The starting design is a 70-residue, three-helix minibinder set against a GNAT family N-acetyltransferase from Traorella.

Target: MEKRILLRNMRKEDTQDLFEIFSDPQSTKYWLGRCDTMDELKRMLKVEYFSYLKRGLSPPKVIVLDKRVIGVINFNEAFDGIGRIGFILNRLYEHHGYMKEALEMFMREGFEKLGYHRIEALVFHDNEKSARTLKSVGFSYEGTMRSYLRYQGRLIDIDLFSRLRREYDEERIVG

Starting binder: MRELTERGKRYIRIIRNQIEYIRKNMPELLDIVEGIEFLIDLYEEDPSDYSEEDLEEIIRYLRRLIRENE

Helix 2 of the binder lies along a target helix bearing Lys46, Tyr49, Phe50 and Leu53, and also reaches the target's stretch from Asn9 to Lys12. The following binder loop sits near target Arg43 and Lys46, while helix 3 covers Phe50 and Leu53. All structures and outcomes here are model predictions, and experiments might show otherwise.

Each swap alters the binder and is compared with the parent sequence, the best design so far.

## Trial 1

What happens when F38M, D49Y and E57H come together?

Prediction: The modelled interface deteriorates. Met38 keeps most of the phenylalanine's contacts but loses target Leu45. Tyr49 gives up a salt bridge to target Lys46, and His57 leaves target Phe50. No single swap can be blamed.

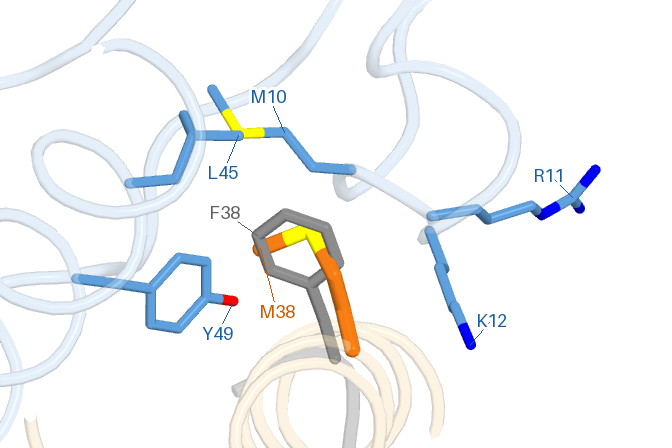
F38M is shown with target Met10, Arg11, Lys12, Leu45 and Tyr49, the old side chain gray, the new orange and the target blue. Dashes in these pictures mark polar contacts in a single prediction; only those that persist from model to model count as bonds in the text.

## Trial 2

Does N17G, in helix 1, matter?

Prediction: The swap is predicted to be neutral. Neither asparagine nor glycine makes lasting contact with the target here.

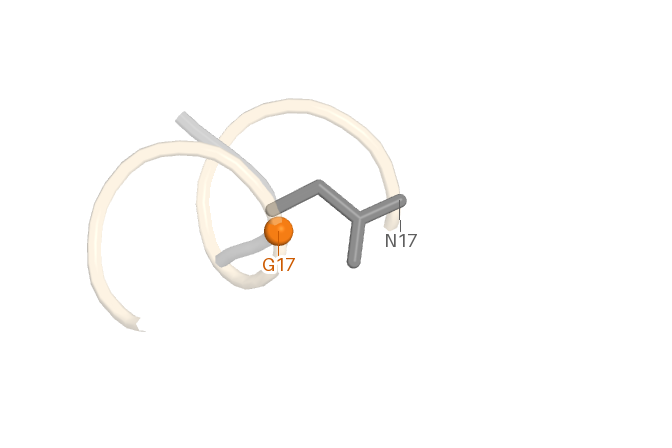
N17G has no target residue close enough to draw.

## Trial 3

How does the combination of F38Y, D49Y and E57K fare?

Prediction: It ranks lower. The binder can no longer be placed reliably, so there are no new contacts to interpret. Tyrosine adds a hydroxyl where Phe38 rests against target Leu45 and Tyr49, which may fit poorly, but the other swaps could equally be responsible.

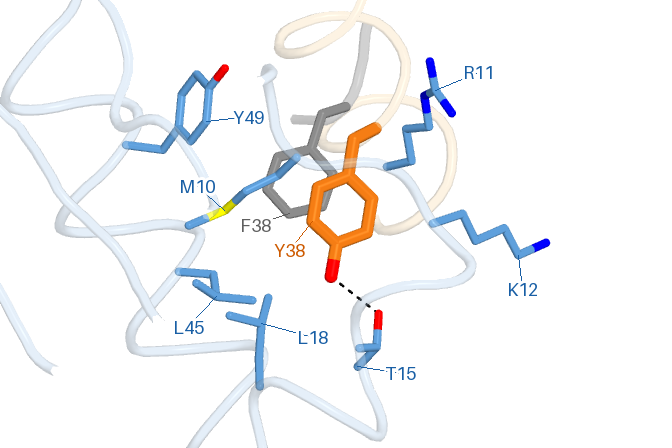
F38Y appears with nearby target residues, including Met10, Lys12, Leu45 and Tyr49.

## Trial 4

What does R64D, a charge reversal in helix 3, do?

Prediction: Expected affinity is essentially unchanged. Neither side chain engages the target steadily, which probably explains the indifference to charge.

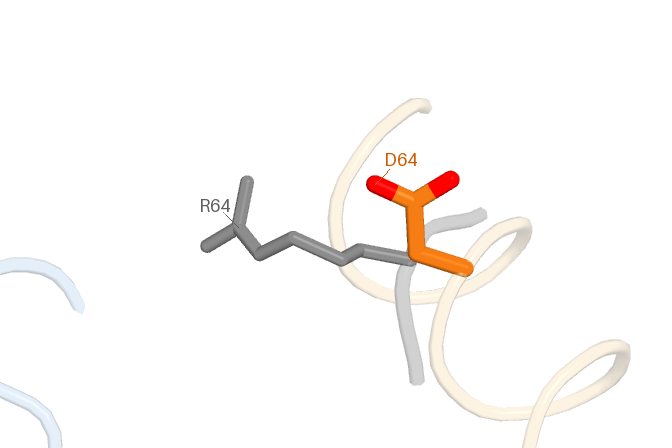
R64D is shown without target residues, none being nearby.

## Trial 5

What if D54M puts a hydrophobic side chain on helix 3?

Prediction: The design ranks about level with the parent sequence. Methionine rests on target Phe50 as aspartate does, so a greasier partner for that ring brings no evident gain here.

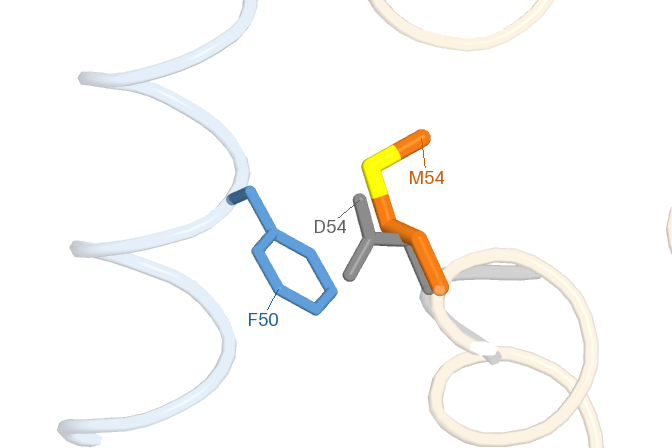
D54M is drawn beside target Phe50.

## Trial 6

How does Y43M, late in helix 2, compare?

Prediction: The modelled interface holds steady. Tyr43 only grazes target Lys46, and methionine brushes both Lys46 and Phe50. Such glancing contacts appear to count for little.

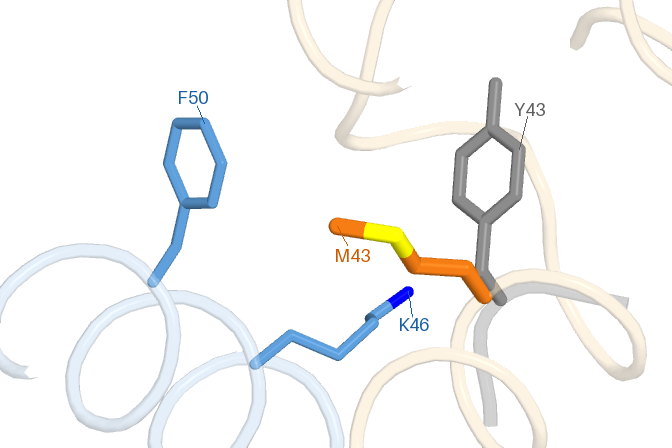
Y43M is shown with target Lys46 and Phe50.

## Trial 7

What follows from F38L alone?

Prediction: The effect is predicted to be neutral. Leucine retains target Met10, Arg11, Lys12 and Tyr49 but loses Leu45, while binder Leu42 picks up target Lys42. An aromatic ring therefore seems optional, and the lost Leu45 contact is unlikely to explain trial 1 by itself.

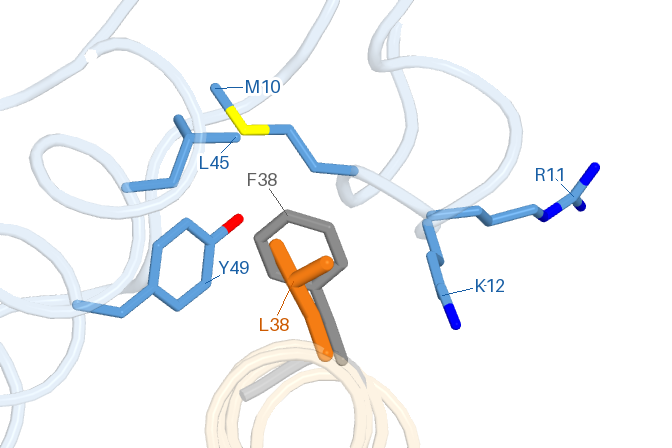
F38L sits among target Met10, Arg11, Lys12, Leu45 and Tyr49.

## Trial 8

Where do I32L, D41I and D49N take the design?

Prediction: Together they are expected to reduce affinity. Leu32 just reaches target Leu53, and Ile41 meets target Lys12 as the aspartate does. Uncharged Asn49 forfeits the salt bridge to target Lys46, and binder Asp31 loses a hydrogen bond to target Asn9. These polar losses may matter, though no swap is isolated.

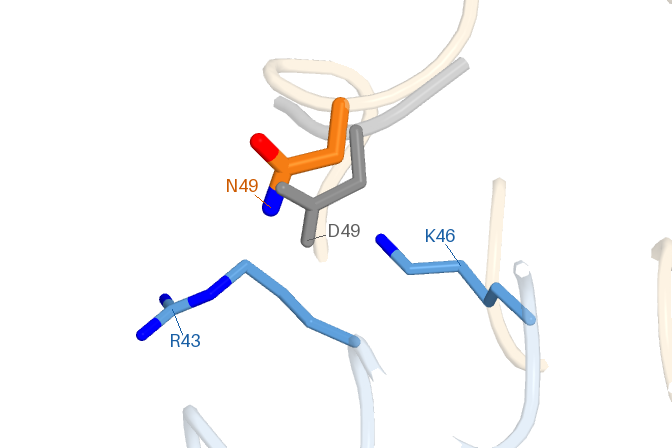
D49N is drawn with target Arg43 and Lys46.

## Trial 9

What is the effect of L39S, in the middle of helix 2?

Prediction: This swap is predicted to destabilize the complex. Leu39 nestles against target Lys46, Tyr49 and Phe50, whereas serine reaches only the two rings. A small polar side chain probably leaves this largely hydrophobic surface poorly covered.

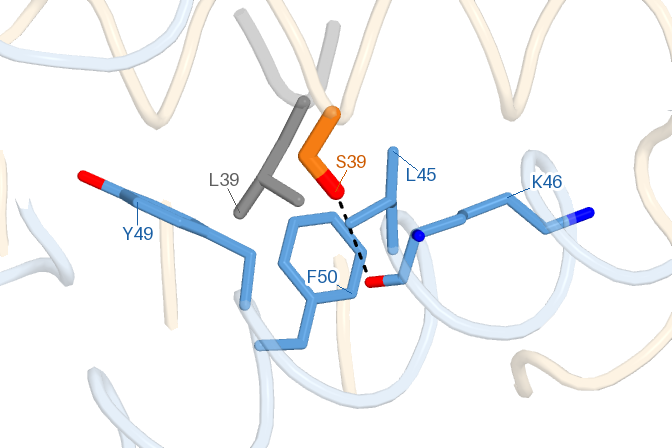
L39S faces target Leu45, Lys46, Tyr49 and Phe50.

## Trial 10

How does D54K, a charge reversal, play out?

Prediction: The modelled interface improves, and D54K enters the parent sequence. Lysine lies on target Phe50, as aspartate and methionine do, so that contact does not explain the gain. The new contacts are elsewhere: binder Leu42 meets target Leu45, while binder Tyr43 packs against target Lys46 and binder Asp46 forms a salt bridge with it. The binder may be settling slightly differently.

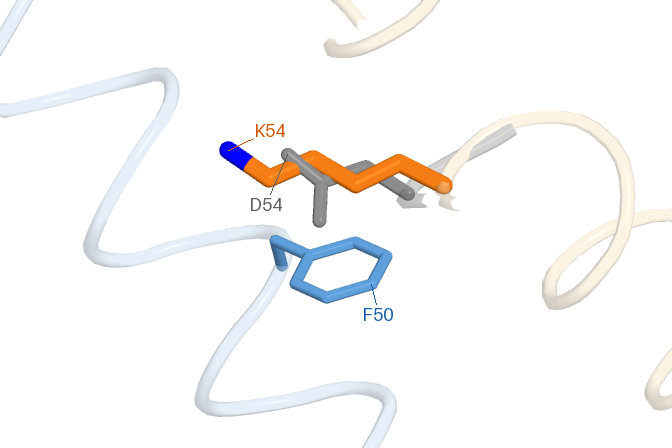
D54K is shown next to target Phe50.

## Trial 11

What comes of combining D31Y, E34S and D49E?

Prediction: The set is predicted to be deleterious. Tyr31 leans on target Lys113 but gives up a hydrogen bond to target Asn9 and a salt bridge to target Lys61. Ser34 also loses a hydrogen bond to Asn9, and Glu49 drifts from target Arg43 and Lys46. A thinner polar network is a plausible cause, with each swap's share unknown.

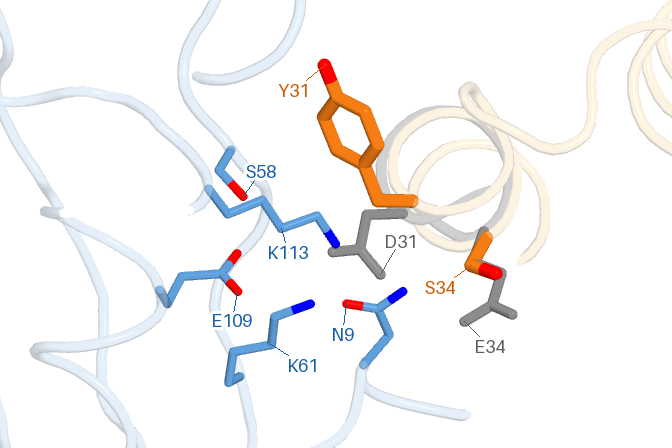
D31Y and E34S appear with target Asn9, Ser58, Lys61, Glu109 and Lys113.

## Trial 12

And if Y43W enlarges the ring late in helix 2?

Prediction: The swap is expected to enhance affinity and is carried forward with D54K. Tyrosine packs against target Lys46, while tryptophan spans both Lys46 and Phe50. Its broad ring probably covers surface that methionine, tried on the earlier parent sequence, only skims.

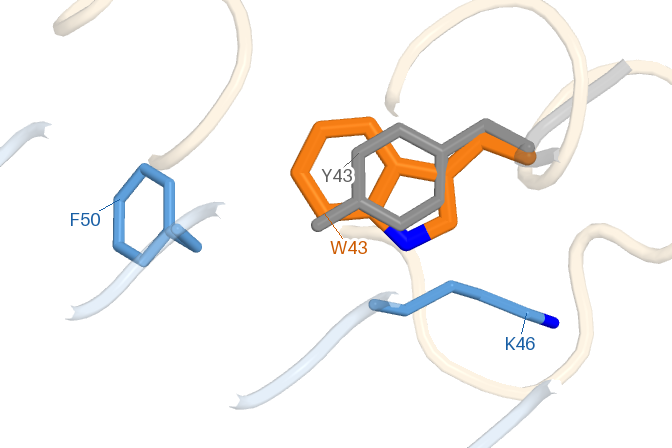
Y43W is drawn against target Lys46 and Phe50.

## Trial 13

Does E28Q, in the loop before helix 2, make a difference?

Prediction: The ranking hardly moves. Neither glutamate nor glutamine has a stable partner on the target.

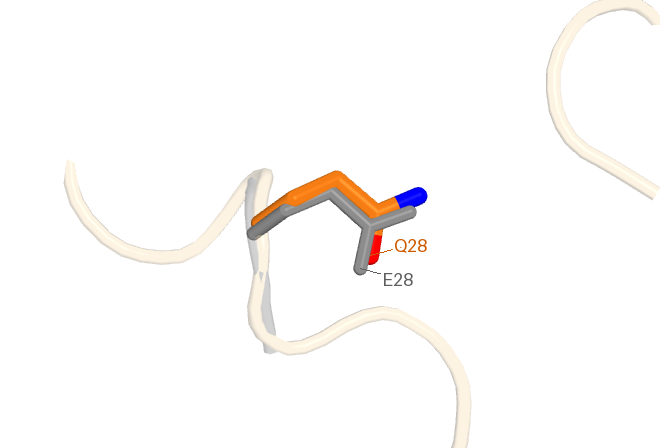
E28Q lies too far from the target for any of its residues to be drawn.

## Trial 14

What happens when G35K adds a side chain to helix 2?

Prediction: The modelled interface deteriorates sharply. Gly35 sits just within reach of target Tyr49 and Pro59. Lysine contacts target Asn9 and Pro59 and hydrogen-bonds to Ser58, but binder Asp31 loses its salt bridge to target Lys113, and binder Ile58 and Tyr61 leave target Leu53. The added bulk likely wedges the partners apart.

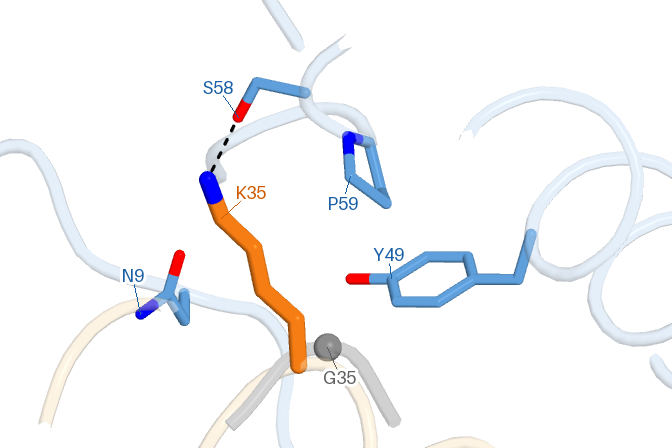
G35K is shown with target Asn9, Tyr49, Ser58 and Pro59.

## Trial 15

How do R23K, L29N and D49G fare as a group?

Prediction: The design ranks higher, and all three join the parent sequence. Positions 23 and 29 stay clear of the target. Gly49 surrenders salt bridges to target Arg43 and Lys46, and binder Trp43 loses target Phe50, but binder Ser48 gains hydrogen bonds to Lys46. Glycine may let the loop rearrange, although the credit cannot be assigned to one swap.

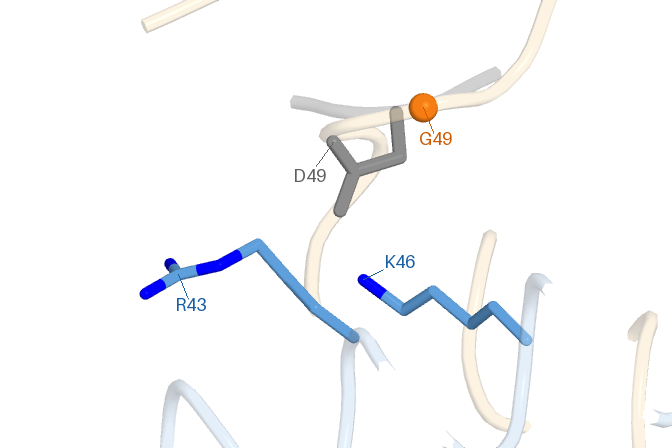
D49G is drawn with target Arg43 and Lys46.

## Trial 16

What does L42K do on helix 2?

Prediction: It is predicted to destabilize the complex severely. Leu42 fits among target Lys12, Leu45 and Lys46, but with lysine no dependable binding arrangement emerges. Placing a positive charge in a hydrophobic contact flanked by lysines is the likely problem.

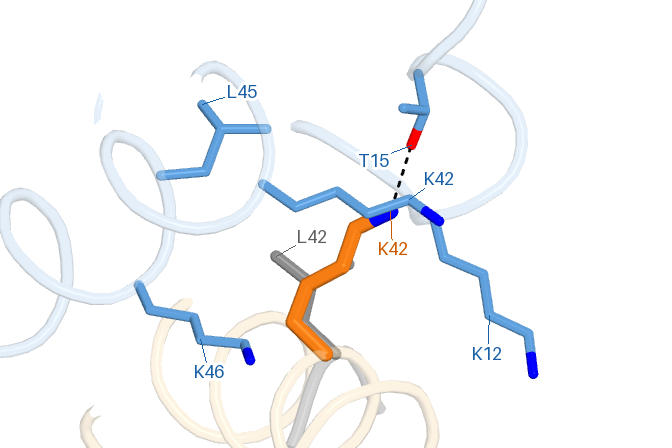
L42K appears among target Lys12, Thr15, Lys42, Leu45 and Lys46.

## What the target wants

The best design comes from trial 15 and carries R23K, L29N, Y43W, D49G and D54K. It ranks far higher than the start, with a confidently predicted interface.

Final binder: MRELTERGKRYIRIIRNQIEYIKKNMPENLDIVEGIEFLIDLWEEDPSGYSEEKLEEIIRYLRRLIRENE

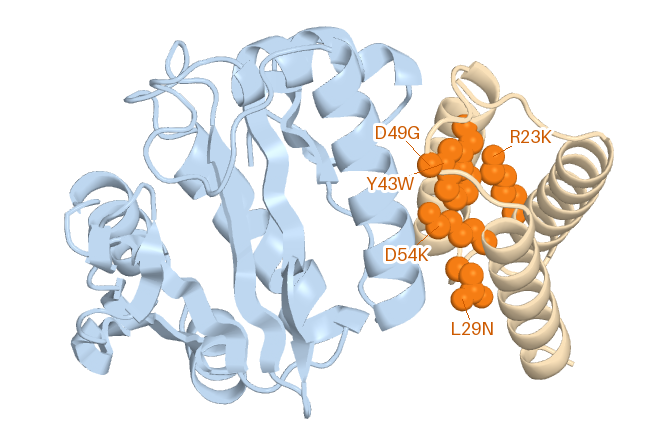
The final complex shows the target in pale blue, the binder in pale orange and the changed side chains as orange spheres.

The predictions favor a hydrophobic face on binder helix 2: phenylalanine or leucine at 38, leucine at 39 and 42, and tryptophan at 43. Glycine at 35 appears to let this helix sit close. On helix 3, lysine is preferred at 54, beside target Phe50, while binder Ile58 and Tyr61 cover target Leu53.

Around this core, the favored design supplies polar partners. Binder Asp31 and Glu34 bond to target Asn9, Asp31 also pairs with target Lys61 and Lys113, and binder Glu45 pairs with target Lys42. Binder Asp46 and Ser48 hold target Lys46, while an acid at binder position 49 seems dispensable in this setting.

The models argue against a long side chain at 35, a small polar one at 39 and a positive charge at 42. Less certainly, they discourage stripping the acids from 31 and 34.